# Substitutions in a minibinder against an LmbU family regulator

The target was an LmbU family transcriptional regulator from Streptomycetaceae.

Target sequence: MPKPMPTPPVRRAAPTGGPFHPGRPGAEGAAQALPTSLRLPPDLPLDAWLRIGGRLQSTANSFAWWAGDWLIHGSTSYPGRYREAIAGTSLGYQTLRNYAWVARKFEPARRRANLSFQHHQEVAALPPEEQERWLDRATEARWPRSELRRRLRGRSAPSTTRLQFDLPDDRWAAWQQAAGRADTDLPTWLTHLADRAAAEA

Starting binder: DKEKYYAKKFEYFLEEFGKFRLELSRLLEKIPDSKDPEEYKKYFKEFAELFESFNKLSDEFDDFWEEAKRDLKKKRKKEKKKS

Co-folded model of the target and the binder:
Amino acid sequence: MPKPMPTPPVRRAAPTGGPFHPGRPGAEGAAQALPTSLRLPPDLPLDAWLRIGGRLQSTANSFAWWAGDWLIHGSTSYPGRYREAIAGTSLGYQTLRNYAWVARKFEPARRRANLSFQHHQEVAALPPEEQERWLDRATEARWPRSELRRRLRGRSAPSTTRLQFDLPDDRWAAWQQAAGRADTDLPTWLTHLADRAAAEA
Amino acid sequence: DKEKYYAKKFEYFLEEFGKFRLELSRLLEKIPDSKDPEEYKKYFKEFAELFESFNKLSDEFDDFWEEAKRDLKKKRKKEKKKS
């Protein structure tokens, strides 16, 4: 009598009764990120190419979470064998322990599918409410992990105020052109003008 | 020429992730079922080495992918503003 598999979700856990095998790609999936090769059509549209890259990124993130969850299970269920087996000092052992540590910090419900494992790693040492705030900011601003890391290094940075306002499209275009003529970007150009005007008032 | 660079790098990452997936499958088929601590140590040494390589690859891909997305979005914005 086969036992049901009520939880965890099939995508994130190995099936019962056999060695774990991360999903087998179908023989028909030639245009997808496949385990051994990929042939892309020469005229692949850009948006399709971007979708394939996003799938590869999502798949890579899943391996890190899966390894962490698997090691947590091992440490709970087989503590003598697990602890001894991963006690090494090489970068590989540090990576495995780090995956488990990050996975302990983020129960599955708190994991942001739109952010990478590395985003979570960057904030894993923070208290939970700070983790949520930083991950919210990274989501809203679409920060890559390197930008999140950079911002974390400066989290005691000087006080700043964010200014936001709406511009009609024609004004936006005119201001961008003016900044370009001054060989600078729009925020720098606007700040310079505002500073000068404030000093003259 | 940037598109050719990004396509070449993307093929590289696809191949490297494919190698990783094959090696992971090989290791998972070799999980020791013995009580010998030395067999477990050998197994996890290989596992650790594989995931060290994966972690480096994953970090490199994330940086590459963010760069590629950023550059292609800038190109689309410039084309819109000039039309």

Nothing was measured in the lab; all structures and effects on binding came from a model's predictions.

## Trial 1: F20V

With F20V, predicted affinity fell sharply. Phe20, in the binder's first helix, had rested against target Phe63, and with valine the binder could not be placed reliably. The short, branched side chain probably could not replace that aromatic contact.

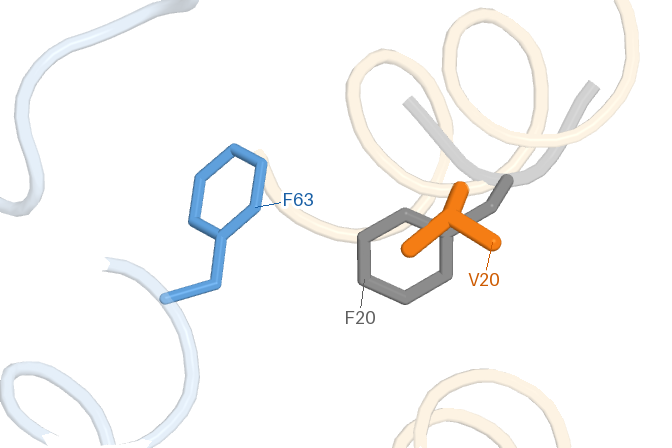
F20V beside target Phe63, with the old side chain gray, the new one orange and target residues blue. In every panel, a dashed line is a polar contact in that particular model; some don't hold up in repeat predictions, and the text doesn't count them.

## Trial 2: F54M

F54M was predicted to be very harmful. Phe54, in the binder's second helix, had lain against target Ala60 and Phe63; methionine left the binding mode uncertain. Hydrophobicity alone was apparently not enough here.

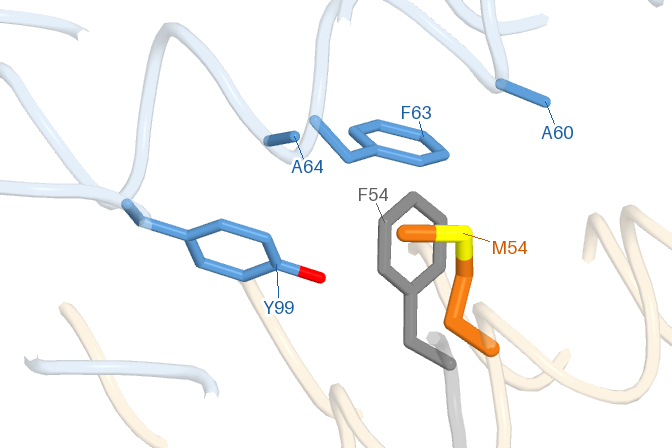
F54M with target Ala60, Phe63, Ala64 and Tyr99.

## Trial 3: P37N

Predicted binding was greatly improved by P37N. Pro37, at the start of the second helix, had made no lasting target contact, whereas asparagine donated a hydrogen bond to target Glu84, something proline cannot do.

The binder also shifted: its Glu11 hydrogen-bonded to the backbone of target Leu40, and its Lys73 moved away from the like-charged target Arg142. The gain may have reflected all these changes. This design became the current lead.

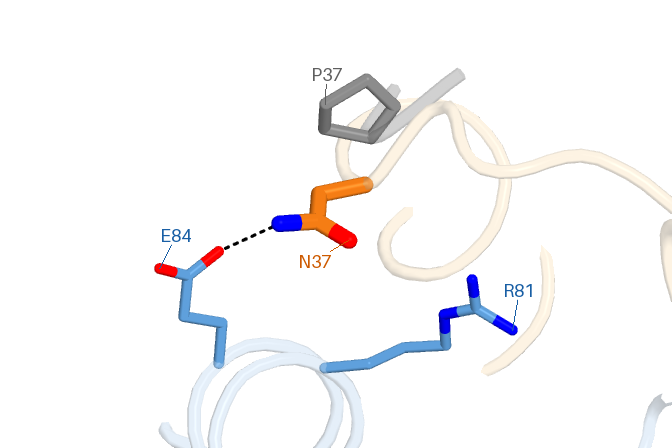
P37N with target Arg81 and Glu84.

## Trial 4: R21A

R21A was far inferior to the current lead by the score. Arg21, in the first helix, had leaned on target Phe63, while alanine kept no stable contact. The binder moved and lost its Glu11 hydrogen bond. Arginine's long side chain may have helped cover the target's ring.

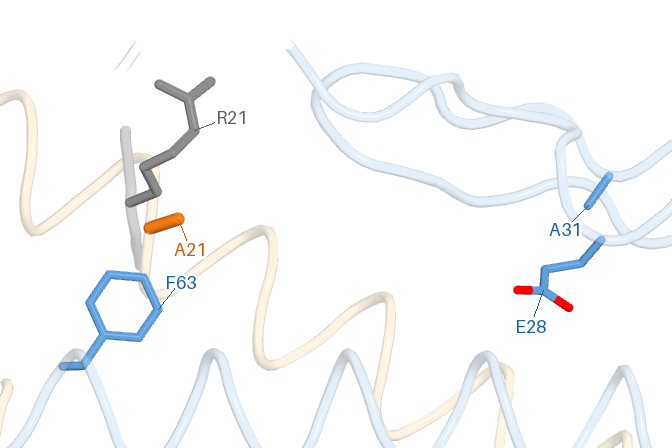
R21A with target Glu28, Ala31 and Phe63.

## Trial 5: F54M

Made this time on the current lead, F54M again caused a steep fall in predicted affinity. Binder Phe54 had touched target Ala60, Phe63 and Tyr99; methionine kept the two aromatic neighbors but lost Ala60. Binder Ala48 reached target Leu96, and the Glu11 hydrogen bond disappeared. Both results suggested that a broad, rigid ring filled this site better than a flexible chain.

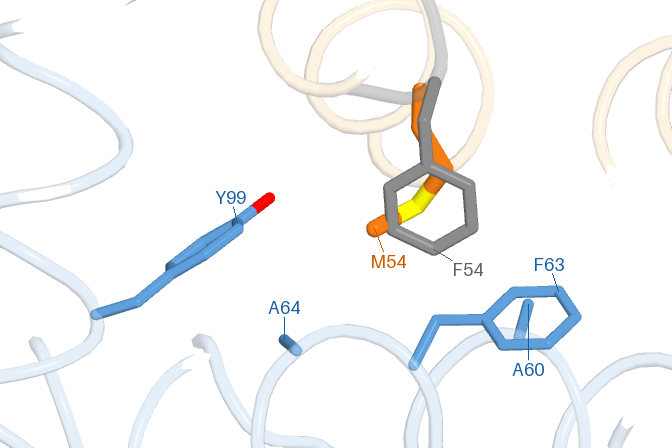
F54M with target Ala60, Phe63, Ala64 and Tyr99.

## Trial 6: Y40V

Y40V strongly reduced predicted binding. Tyr40, early in the second helix, had lain along target Arg81, whereas valine touched target Ala85 instead. Some contacts formed elsewhere, but the binder's Phe10 and Glu11 lost target Leu40, and its Lys41 lost target Glu84. A flat ring probably suited the arginine side chain better.

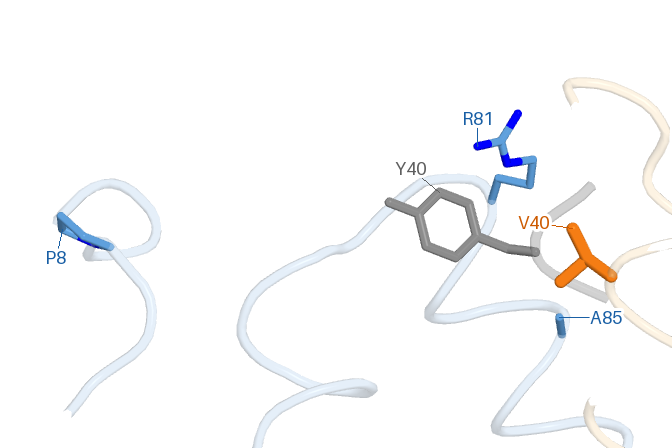
Y40V with target Pro8, Arg81 and Ala85.

## Trial 7: F20M and L28I

Together, F20M and L28I were predicted to be highly harmful. In the first helix, Phe20 had contacted target Phe63, and Leu28 had met target Trp66 and Trp70. The variant had no dependable placement. Losing the ring at position 20 might have sufficed, given trial 1, but isoleucine's effect could not be separated.

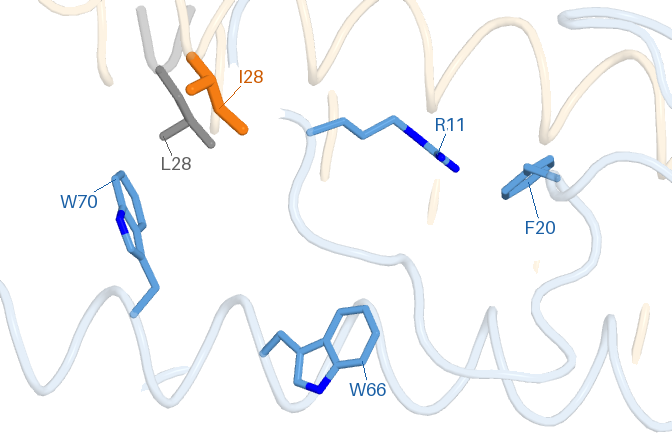
L28I with target Arg11, Phe20, Trp66 and Trp70.

## Trial 8: E15Y

E15Y left predicted binding essentially unchanged. Glu15, in the first helix, had no persistent partner, and tyrosine reached Pro35 in a target loop. Binder Arg76 also formed a salt bridge with target Asp47. These added contacts brought no clear benefit, and the substitution was not kept.

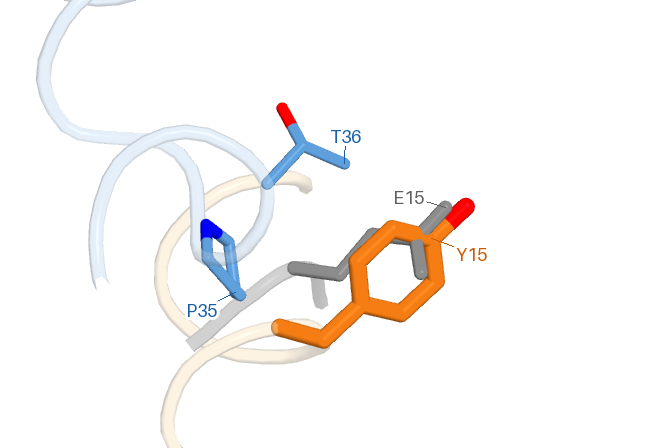
E15Y with target Pro35 and Thr36.

## Trial 9: L24F

L24F was predicted to be harmless. In the current lead, Leu24 of the first helix had no consistent target contact; phenylalanine met target Phe63 and Trp66. Binder Ala7 gained target Pro42, but the binder's Phe10, Lys41 and Trp65 lost contacts, perhaps offsetting the new aromatic packing. Leucine was retained.

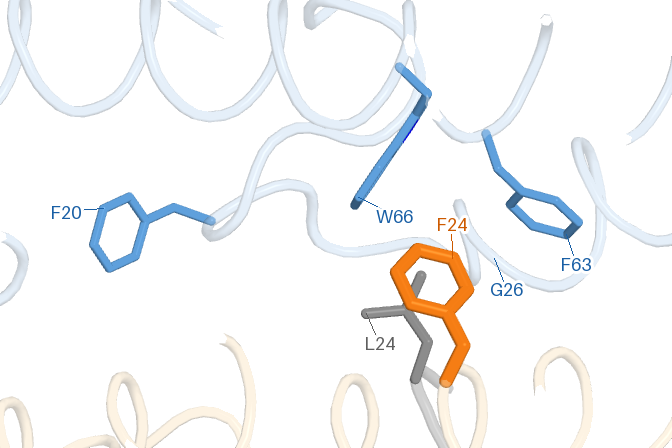
L24F with target Phe20, Gly26, Phe63 and Trp66.

## Trial 10: F51Q and N55S

Predicted affinity fell steeply with F51Q and N55S. In the second helix, Phe51 had nestled among target Ala67, Leu96 and Tyr99, while Asn55 had touched target Thr95 and hydrogen-bonded to Tyr99. The model could not settle on a complex. A polar amide in a hydrophobic site and a shortened hydrogen-bonding side chain were both plausible causes.

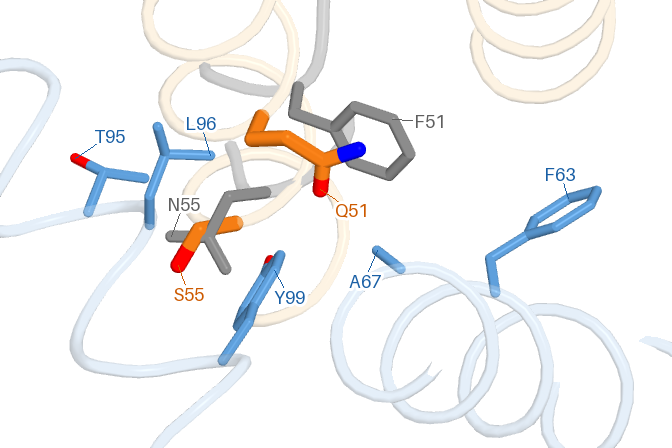
F51Q and N55S with target Phe63, Ala67, Thr95, Leu96 and Tyr99.

## Trial 11: F51I

F51I alone was also far inferior by the score. Replacing the ring that had met target Ala67, Leu96 and Tyr99 left no trustworthy binding mode. Since isoleucine is hydrophobic too, the site seemed to need phenylalanine's size or flat shape.

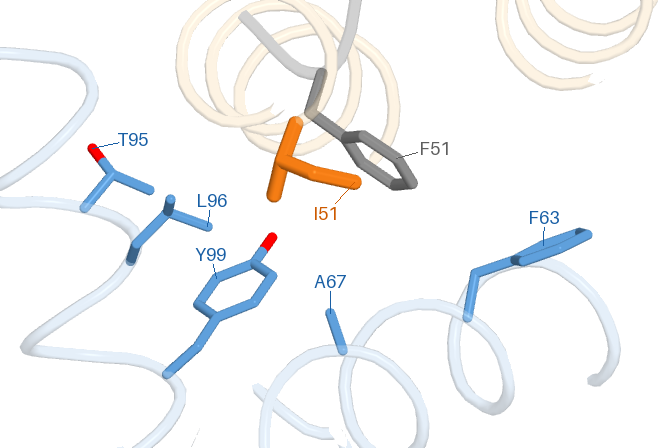
F51I with target Phe63, Ala67, Thr95, Leu96 and Tyr99.

## Trial 12: L14F and A48G

Predicted binding was reduced by L14F with A48G. Leu14, in the first helix, had touched target Leu56; phenylalanine kept that contact and added target Phe20, Ser37 and Leu38. Ala48, in the second helix, had fitted against target Gly92 and Tyr93, whereas glycine only grazed Gly92 and Leu96.

The binder shifted and made some new contacts, but its Glu52, Phe54 and Asn55 each lost a neighbor. Either the extra bulk or glycine's missing methyl group and poor helix propensity could have been responsible.

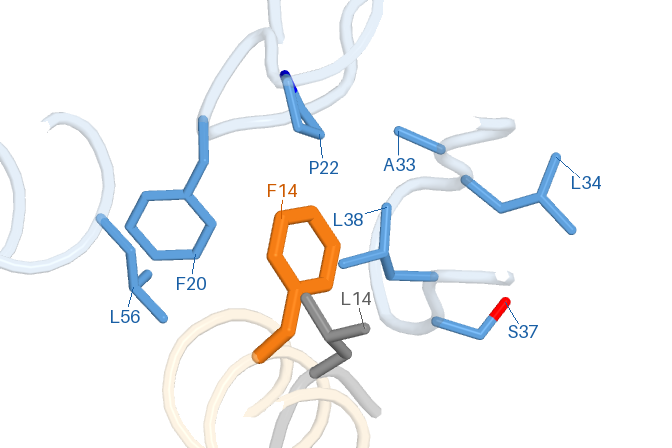
L14F with target Phe20, Pro22, Ala33, Leu34, Ser37, Leu38 and Leu56.

## Trial 13: E15N and D62E

With E15N and D62E, predicted affinity rose. Where binder Glu15 had lacked a regular partner, asparagine lay along target Thr36, Ser37 and Leu38 and hydrogen-bonded to the Leu38 backbone. Asp62, in the second helix, had only brushed target Gln57 and Gln118; glutamate, one methylene longer, hydrogen-bonded to target Ser116 and Gln118.

Binder Asp59 also gained a hydrogen bond to target Gln118 and a salt bridge with target Arg145, although the binder's Phe10 and Trp65 each lost a contact. Better polar pairing was a likely explanation, but neither substitution was tested alone. Both were carried forward in the current lead.

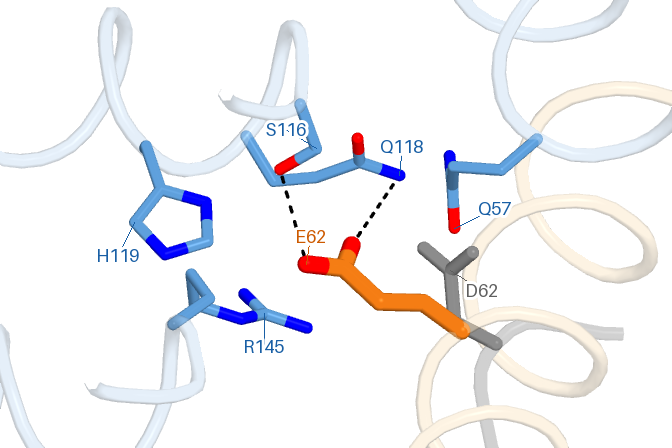
D62E with target Gln57, Ser116, Gln118, His119 and Arg145.

## Trial 14: D36V

D36V was predicted to be severely harmful. Asp36, in the loop between the binder's helices, had made only glancing contact with target Arg81, yet valine left the complex poorly defined. That faint contact did not explain the loss; aspartate may have capped the second helix.

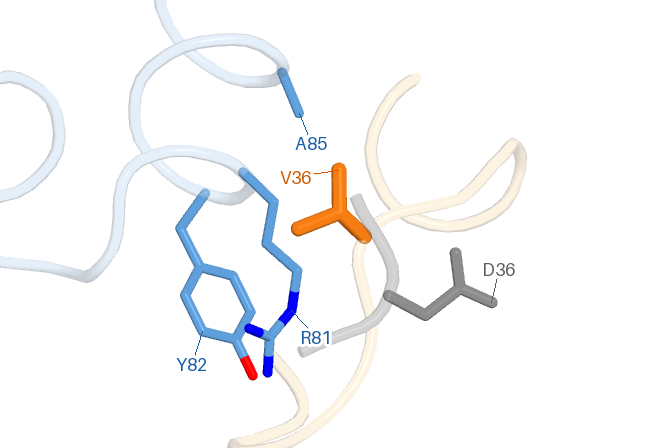
D36V with target Arg81, Tyr82 and Ala85.

## Trial 15: Y40W and A48D

The combination of Y40W and A48D greatly reduced predicted binding. Binder Tyr40 had contacted target Met5 and Arg81, while tryptophan met target Tyr82, Ala85 and Ile86 instead. Unlike binder Ala48, aspartate missed target Gly92, but it touched target Tyr93 and Leu96 and hydrogen-bonded to the backbone of Thr95 and Leu96.

The binder shifted, loosening the contacts of its Ala7 and Glu11. The larger ring, the cost of burying a charge, or both may have outweighed the new bonds.

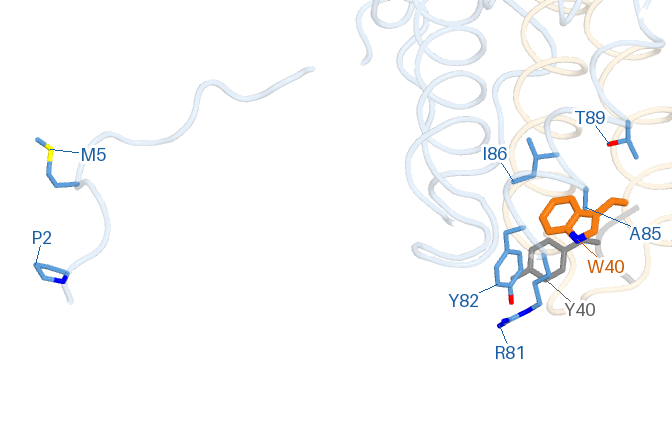
Y40W with target Pro2, Met5, Arg81, Tyr82, Ala85, Ile86 and Thr89.

## Trial 16: Y40F

Y40F was about level with the current lead by the score. Phenylalanine kept binder Tyr40's contact with target Arg81 and exchanged target Met5 for Tyr82 and Ala85, with mixed gains and losses elsewhere. Alongside the valine result, this suggested that the ring mattered more than the hydroxyl. Tyrosine stayed.

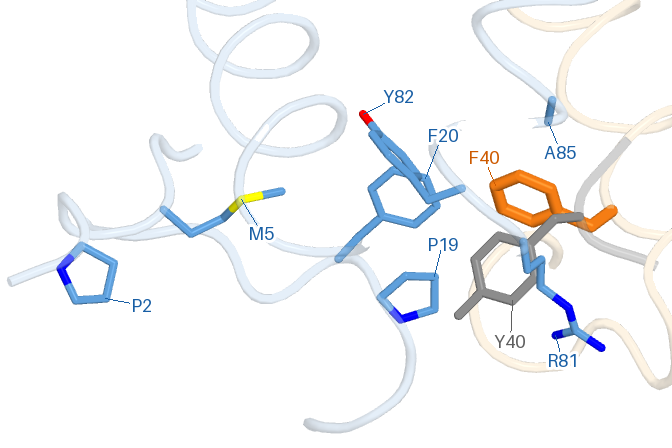
Y40F with target Pro2, Met5, Pro19, Phe20, Arg81, Tyr82 and Ala85.

## Trial 17: E11Q and F61Q

A large fall in predicted affinity followed E11Q with F61Q. Glu11, in the first helix, had run along target Leu38, Arg39 and Leu40, but glutamine scarcely reached Leu38. Phe61, in the second helix, had covered target Gly53, Leu56 and Gln57; glutamine retained only Gln57. Binder Asn15 also lost contacts and its backbone hydrogen bond. Removing the charge near the target's arginine and removing the hydrophobic ring could each have contributed.

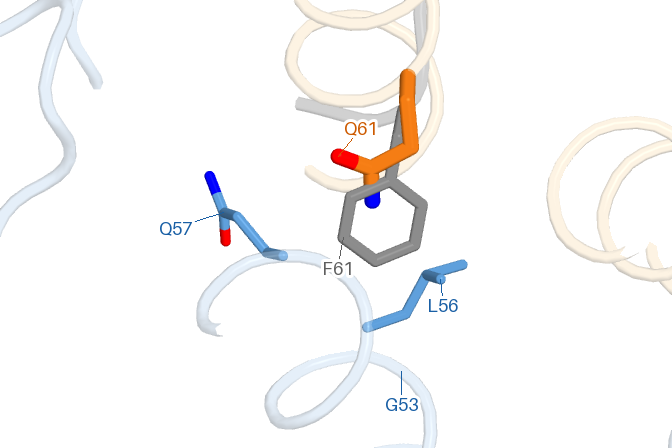
F61Q with target Gly53, Leu56 and Gln57.

## What the predictions favored

The best design was that of trial 13, carrying P37N, E15N and D62E. It was far superior to the start by the score, with a confidently modelled interface.

Final binder: DKEKYYAKKFEYFLNEFGKFRLELSRLLEKIPDSKDNEEYKKYFKEFAELFESFNKLSDEFEDFWEEAKRDLKKKRKKEKKKS

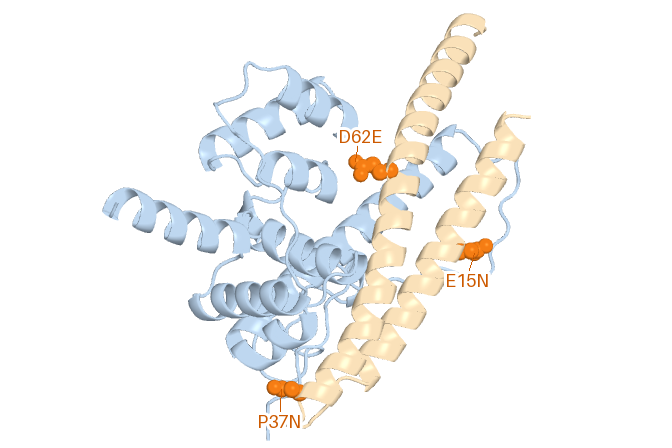
The final complex, with the target pale blue, the binder pale orange and side chains that differ from the start as orange spheres.

The predictions favored an aromatic core: binder Phe20 against target Phe63, Phe51 among target Ala67, Leu96 and Tyr99, and Phe54 over target Ala60, Phe63 and Tyr99. They also favored the long Arg21 beside target Phe63, and tyrosine or phenylalanine at binder position 40 against target Arg81. The binder's Phe44, Phe47 and Trp65 made further hydrophobic contacts but were never varied.

Around that core, the model preferred polar side chains within reach of a partner: binder Asn37 for target Glu84 and, as a pair, Asn15 for the target Leu38 backbone and Glu62 for target Ser116 and Gln118. Added rings at binder positions 15 and 24 offered no clear predicted gain.

The changes to avoid, by these predictions, were nonaromatic replacements at binder positions 20, 40, 51 and 54, alanine at 21 and valine at 36. Keeping the binder's Glu11, Leu14, Leu28, Ala48, Asn55 and Phe61 also looked prudent, though each was changed only alongside another substitution.